The starting design is an 87-residue minibinder set against an iron-sulfur cluster assembly accessory protein from a Chloroflexota bacterium.

Target: MITVTPAAAVQIKEIMAQEKKDGASLRIFLDTRNGRPEYGLAFDDQAREGDLEVESEGLKILVDPASAAYVVGSEIDFSSGLEGKGFTITNPNLQHGGCACGGGSCGCGGH

Starting design: GYVERRYYRRAGGYRLEIRLIFDVDLGRLAEAIIYVYDRRTGRRAMNKFFVIRFKEVVNDARSIRRAFNRALRLGRFIVRKIEALEQ

Predicted complex (target, then binder):
Amino acid sequence: MITVTPAAAVQIKEIMAQEKKDGASLRIFLDTRNGRPEYGLAFDDQAREGDLEVESEGLKILVDPASAAYVVGSEIDFSSGLEGKGFTITNPNLQHGGCACGGGSCGCGGH
Amino acid sequence: GYVERRYYRRAGGYRLEIRLIFDVDLGRLAEAIIYVYDRRTGRRAMNKFFVIRFKEVVNDARSIRRAFNRALRLGRFIVRKIEALEQ
Repeated sequence: MITVTPAAAVQIKEIMAQEKKDGASLRIFLDTRNGRPEYGLAFDDQAREGDLEVESEGLKILVDPASAAYVVGSEIDFSSGLEGKGFTITNPNLQHGGCACGGGSCGCGGH
Repeated sequence: GYVERRYYRRAGGYRLEIRLIFDVDLGRLAEAIIYVYDRRTGRRAMNKFFVIRFKEVVNDARSIRRAFNRALRLGRFIVRKIEALEQ
């Protein structure tokens, strides 16, 4: 459900080793404090009640309940591209769900 | 409530922004947030950030300095990995 590419996993494990967090989990969350949601990454020692727990590429991944809807379906990569270097997080499931509203007042697609 | 302080440090071809997030109600440092910017363009080099969340109480000058230095080391390590991709 949550995917970490092999390239990203290698880099995360090396960062964990640098931070002396070899047994930790990668916590992925959505931060809304700046008015615009942004993905954040942290290393966490333990799951908390209600966390989504996933394993990908030998990494333990934790997602808090409030972030789960935004993180599930995401892919974490490590790349060097024009749109961002280093870690990237993408989630195709967060594309628009269409505007096929039953009430006929939706502003998209129904012009 | 929370108060933040922002600090900027050079890291190779990049600039790190380190934000220290203080919990005013508890009187302690809660988080350090690391952003990476391309020095050439001034734009965000990564489309997300790393957070260090402090379990221990960090509220005096020595412990705050240690927390900042930990965040700085992490940011510089991340930059080294980005620069390795560019080679």

The binder's fourth strand pairs with the target's sheet at L41, the preceding loop reaches target F87 to I89, and the binder's helix lies along target Q11 to E19 and F78. All structures and binding outcomes here are computed, and none has experimental support. Substitutions are always in the binder, and each design is compared with the baseline, the best design so far.

Design 1 changes K to V at position 48, which lies against target Y39, L41 and F87 to I89, and R to P at 53, which touches target F29 near R27. The pair is predicted to boost binding greatly and becomes the baseline. V48 keeps most of the nonpolar contacts, while P53 only grazes target F43. Removing charge from a hydrophobic site and relieving repulsion between arginines may both help.

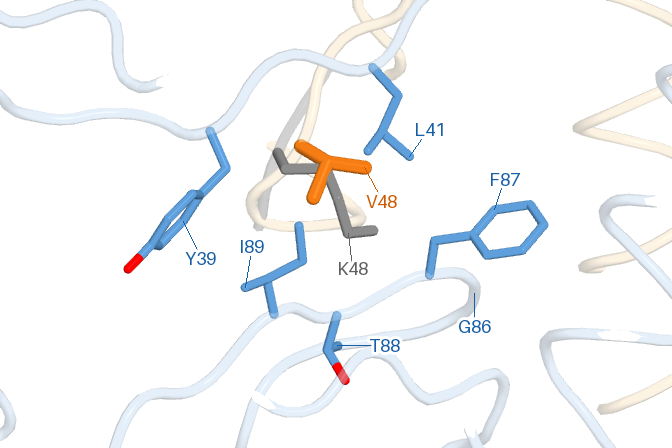
K to V at 48 near target Y39, L41, F87 and I89, with the old side chain gray, the new one orange and target residues blue. Each close-up shows one of several predicted models, with close polar atoms joined by dashes; the text counts only contacts that most of the models share.

Design 2 substitutes N to L at position 47, giving up a hydrogen bond to the target's I89 backbone, and F to I at 49, which covers target F29, D31 and E38 to G40. Predicted binding strengthens, and both are carried forward. L47 makes little contact, and I49 touches target D31 while preserving the strand pairing. Isoleucine's preference for strands may contribute, as may new bonds from binder R19 and Y35 to target N34.

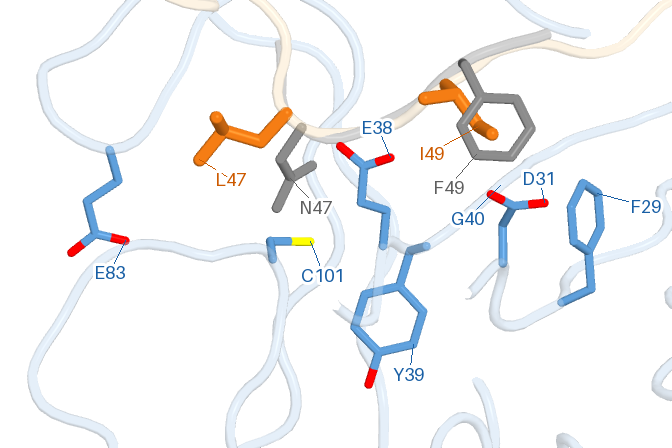
F to I at 49 and N to L at 47, with target F29, D31, E38 and Y39.

Design 3 has R to Q at position 44, a salt-bridge partner of target E38, and F to Y at 77, which rests on target E14, I15 and Q18. Predicted binding is essentially unchanged, so the baseline stands. Q44 hydrogen-bonds to target E38 and Y77 to Q11 and E14, perhaps an even exchange of polar contacts.

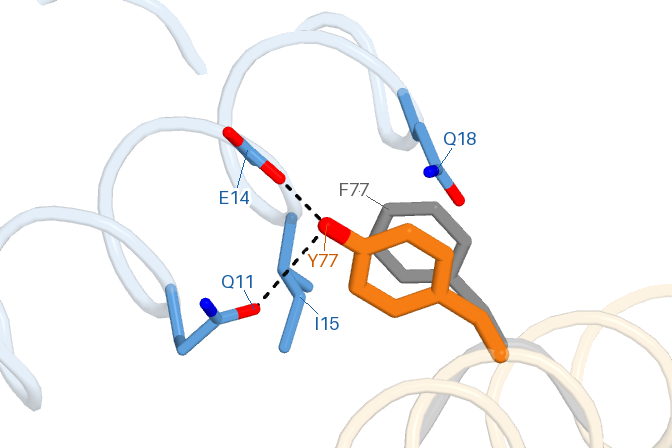
F to Y at 77 beside target Q11, E14, I15 and Q18.

Design 4 makes I to V at position 49, beside target D31, and V to G at 51, over target F29. This is predicted to weaken binding. The backbone bonds survive and V49 reaches target F29, but glycine offers no side chain and probably loosens the strand.

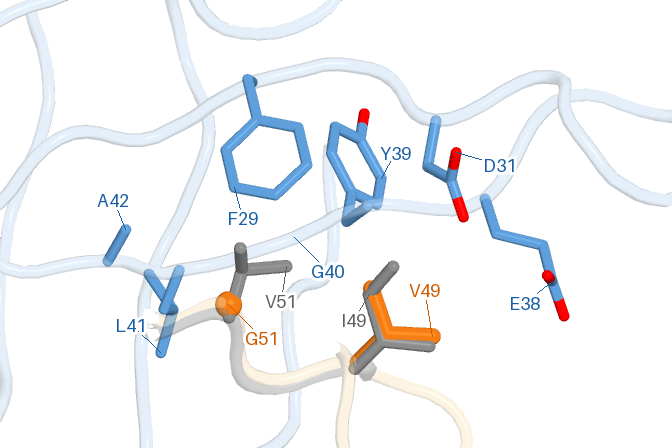
I to V at 49 and V to G at 51, with target F29, D31 and L41.

In design 5, V to E at position 24, which has no stable target contact, accompanies K to R at 81, which touches target Q11 and F78 and pairs with E14. No real change in binding is predicted, and neither is kept. E24 stays clear of the target, and R81 largely reproduces lysine's role, adding a hydrogen bond to target Q11.

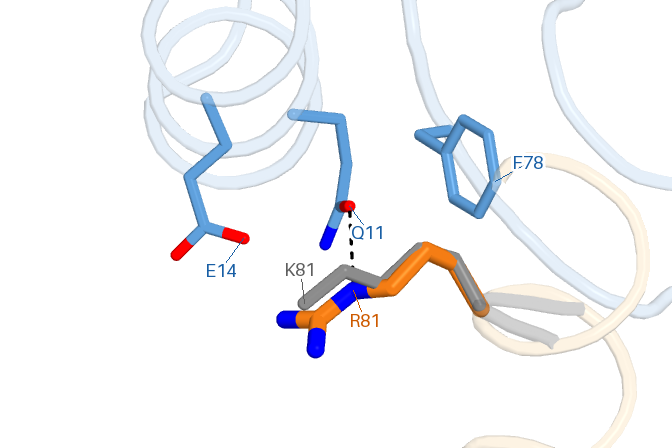
K to R at 81 with target Q11, E14 and F78.

Design 6 combines I to T at position 49, next to target D31, with L to R at 74, on target I15 and E19. Predicted binding holds level, leaving the baseline in place. T49 hydrogen-bonds to target D31. R74 pairs with target E19 as binder R70 loses that salt bridge, so the gain may cancel.

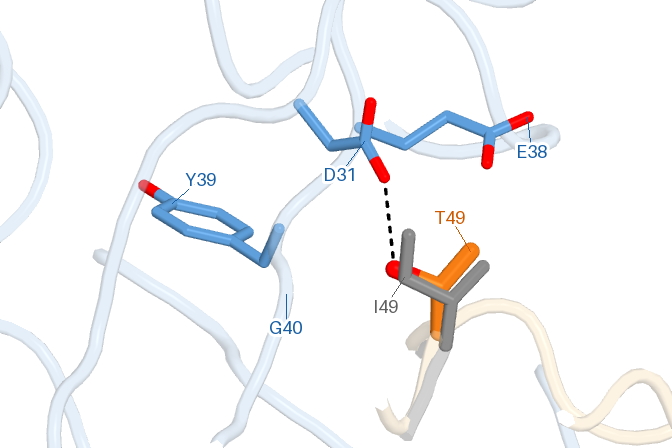
I to T at 49 with target D31 and E38 to G40.

Design 7 introduces R to L at position 70, the partner of target E19, and I to K at 82, which nestles against target F78, K85 and G86. The substitutions are predicted to diminish binding sharply. No reliable bound arrangement emerges, so new contacts cannot be read. A lost salt bridge and a charge in a nonpolar site near target K85 are both plausible causes.

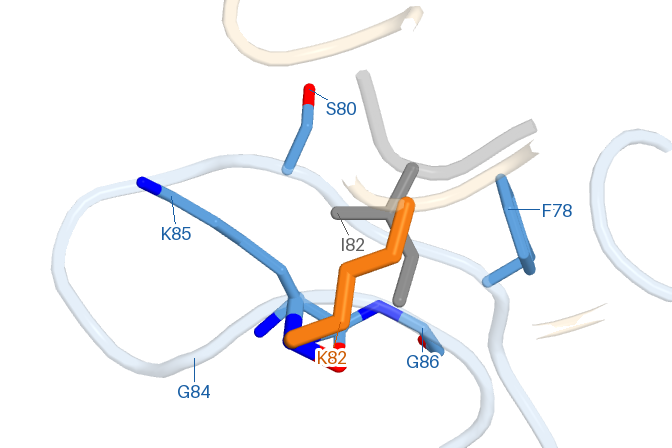
I to K at 82 with target F78, K85 and G86.

Design 8 changes I to E at position 33, which brushes target R33, and A to Y at 45, whose backbone bonds to target K85. A large weakening of binding is predicted. Binder E33 pairs with target R33 but sits near the like-charged D31. Y45 keeps alanine's contacts, though its bulk may disturb the loop, since binder M46 leaves target K85.

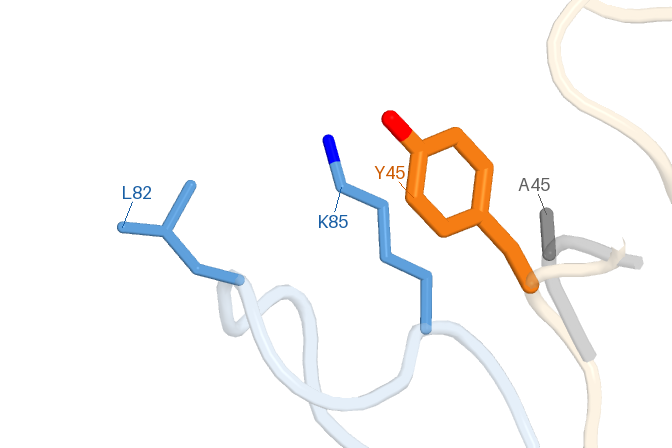
A to Y at 45 with target L82 and K85.

Design 9 carries F to H at position 50, seated among target L41, F43 and F87, and R to H at 73, lightly touching target Q18. These are predicted to weaken binding severely. The binder shifts, with H50 moving to target F29 and H73 hydrogen-bonding to Q18. A polar ring probably suits the hydrophobic pocket poorly.

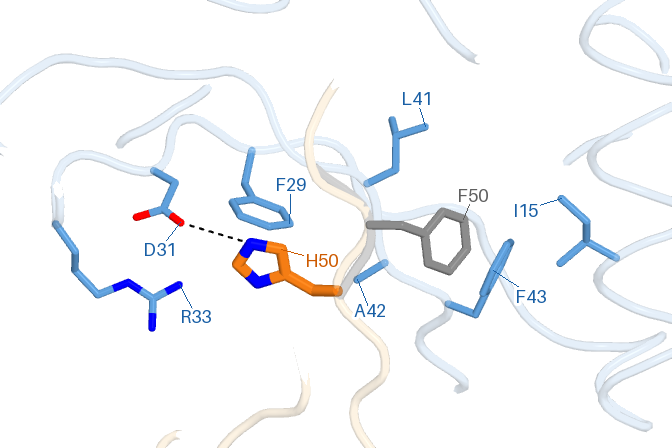
F to H at 50 with target F29, L41 and F43.

Design 10 pairs M to F at position 46, lying along target K85 to F87, with K to R at 81, beside target Q11, E14 and F78. Predicted binding diminishes steeply. F46 misses target F87, and R81 loses its salt bridge to E14. Because design 5 tolerates R81, the rigid ring replacing flexible methionine is the likelier cause.

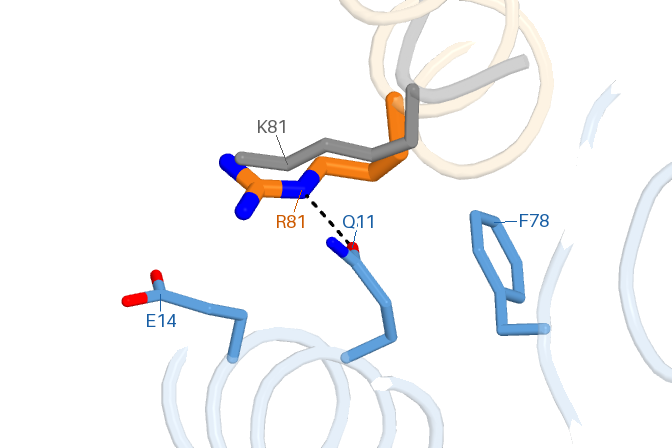
K to R at 81 beside target Q11, E14 and F78.

Design 11 substitutes V to I at position 48, against target Y39 to L41 and F87 to I89, and I to P at 49, whose backbone bonds to target Y39 and L41. The combination is predicted to weaken binding greatly. I48 keeps valine's contacts, but proline has no amide hydrogen and the bond to target Y39 disappears, probably fraying the strand pairing.

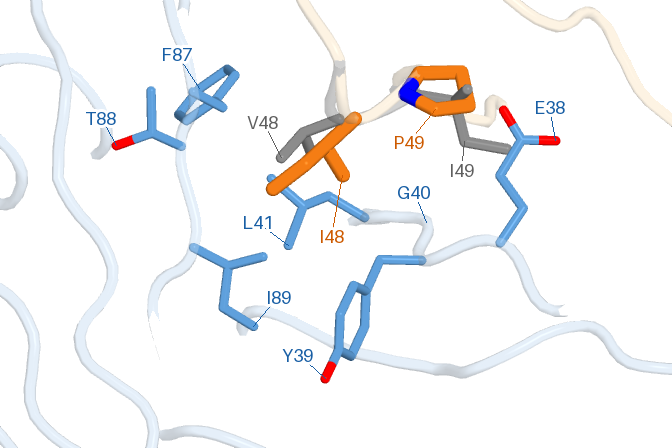
V to I at 48 and I to P at 49, with target Y39, L41 and F87.

Design 12 takes I to P at position 49, in the paired strand, with L to A at 85, which covers target F78 to S80. The prediction is for much weaker binding. The bond to target Y39 again goes, and A85 has only a backbone bond to target S80. Both losses could matter.

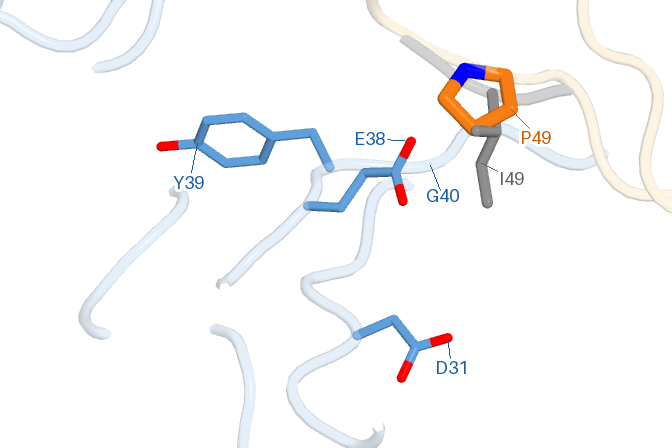
I to P at 49 with target D31 and E38 to G40.

Design 13 makes E to W at position 31, the partner of target R33, and I to Y at 82, against target F78, K85 and G86. Together they are predicted to diminish binding heavily. W31 finds no lasting contact. Y82 bonds to the target's F87 backbone, but binder A45 and M46 lose target K85, suggesting that the ring crowds the loop.

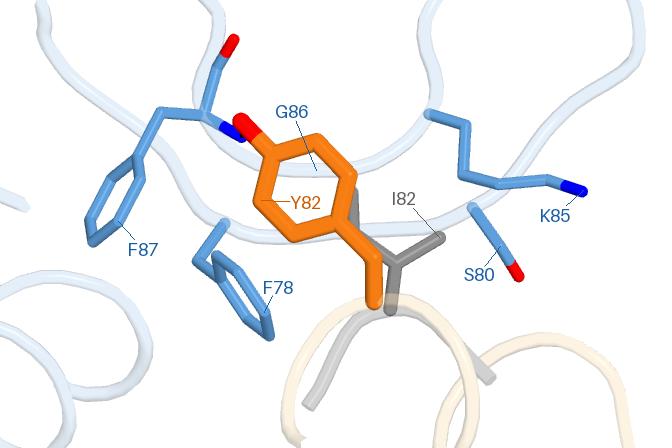
I to Y at 82 with target F78 and K85 to F87.

Design 14 has F to L at position 50, among target L41, F43 and F87, and K to R at 81, paired with target E14. It is predicted to boost binding and becomes the baseline. L50 fills the same pocket, R81 adds a bond to target Q11, and binder V51 gains a backbone bond to target F43. Given design 5, the smaller leucine is the likelier contributor, perhaps letting the strands close further.

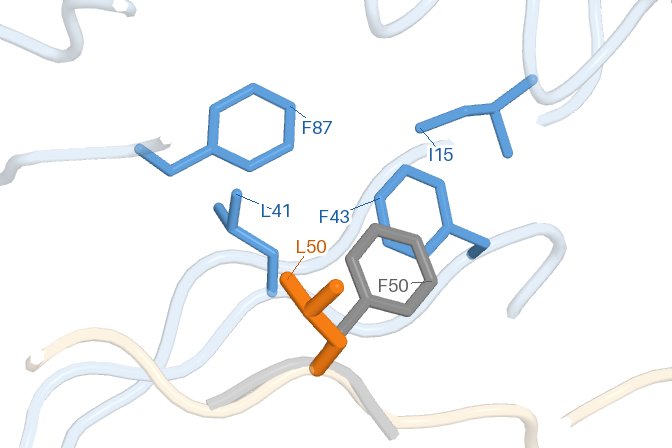
F to L at 50 with target I15, L41, F43 and F87.

Design 15 introduces V to W at position 48, against target G40, L41 and F87 to I89, and E to H at 86, which bonds to target S80 and pairs with K85. Predicted binding weakens drastically. W48 also reaches target I28 and I76 but may overfill the site, while H86 trades the salt bridge for a hydrogen bond.

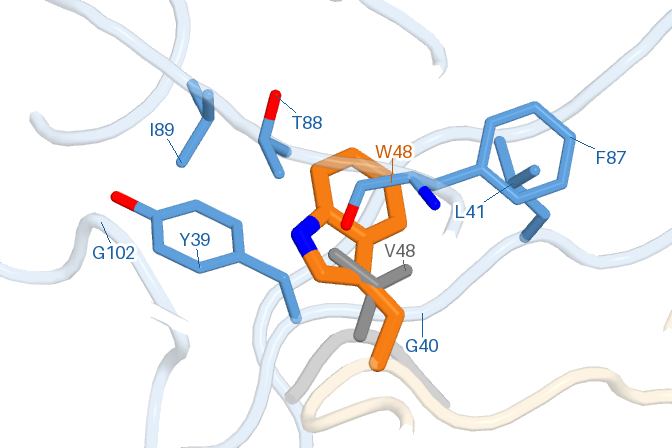
V to W at 48 with target Y39, L41, F87 and I89.

Design 16 changes E to R at position 31, paired with target R33, and R to Q at 81, bonded to target Q11 and E14. Predicted binding hardly moves, and the baseline remains. R31 has no steady partner and Q81 merely rests on target Q11 and F78, so both salt bridges appear dispensable.

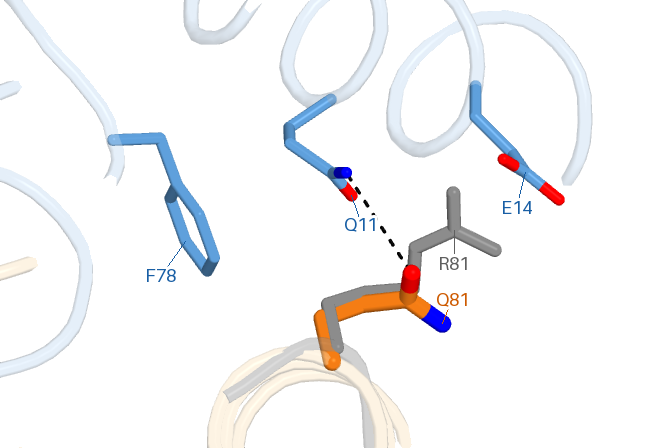
R to Q at 81 with target Q11, E14 and F78.

Design 17 combines A to E at position 45, against target K85, with P to W at 53, on target A42 and D45. The pair is predicted to diminish binding. E45 forms no salt bridge, and W53 spreads over target R27, F29 and A42. Binder L50 loses target F43 and F87, so the added bulk may lift the strand.

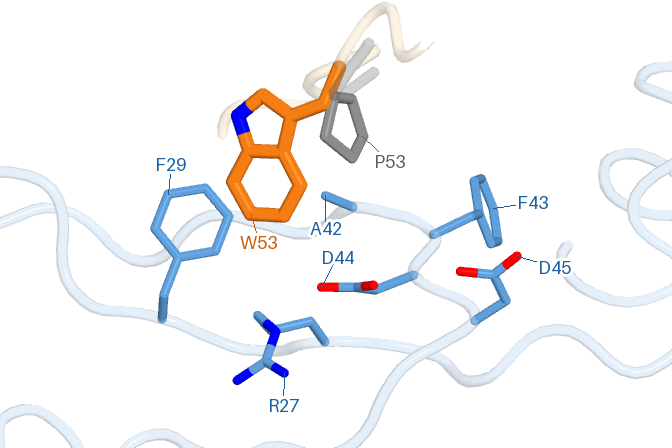
P to W at 53 with target R27, F29, A42 and D45.

Design 14 is the best overall, with a confidently modelled interface and much stronger predicted binding than the start. It carries L47, V48, I49, L50, P53 and R81.

Final design: GYVERRYYRRAGGYRLEIRLIFDVDLGRLAEAIIYVYDRRTGRRAMLVILVIPFKEVVNDARSIRRAFNRALRLGRFIVRRIEALEQ

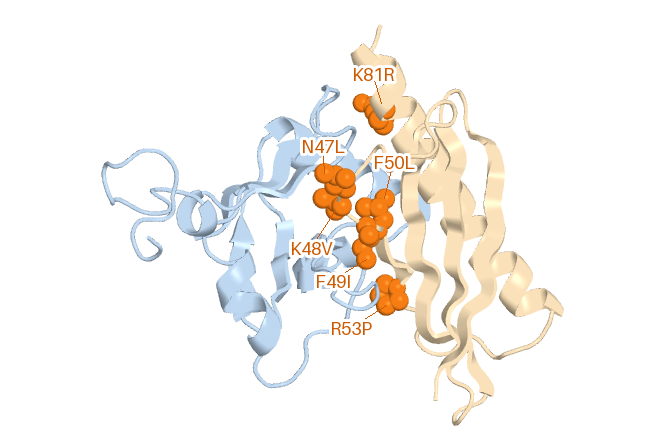
The final complex, with the target pale blue, the binder pale orange and the substituted side chains as orange spheres.

The predictions favor a binder whose positions 49 to 51 pair with target Y39 to F43, with moderately sized aliphatic side chains at the core. That means valine at 48 against target L41, F87 and I89, isoleucine at 49, leucine at 50 among target L41, F43 and F87, valine at 51 and proline at 53. They also favor retaining A45 and M46 along the target's K85 loop, and I82 and L85 over target F78. Salt bridges from binder 31, 44 and 81 look replaceable, whereas those from 70 and 86 to target E19 and K85 are safer kept.

Although substitutions come in pairs and individual blame is uncertain, the predictions argue against proline at 49, glycine at 51, histidine at 50, lysine at 82, and added aromatic bulk at 45, 46, 48, 53 or 82.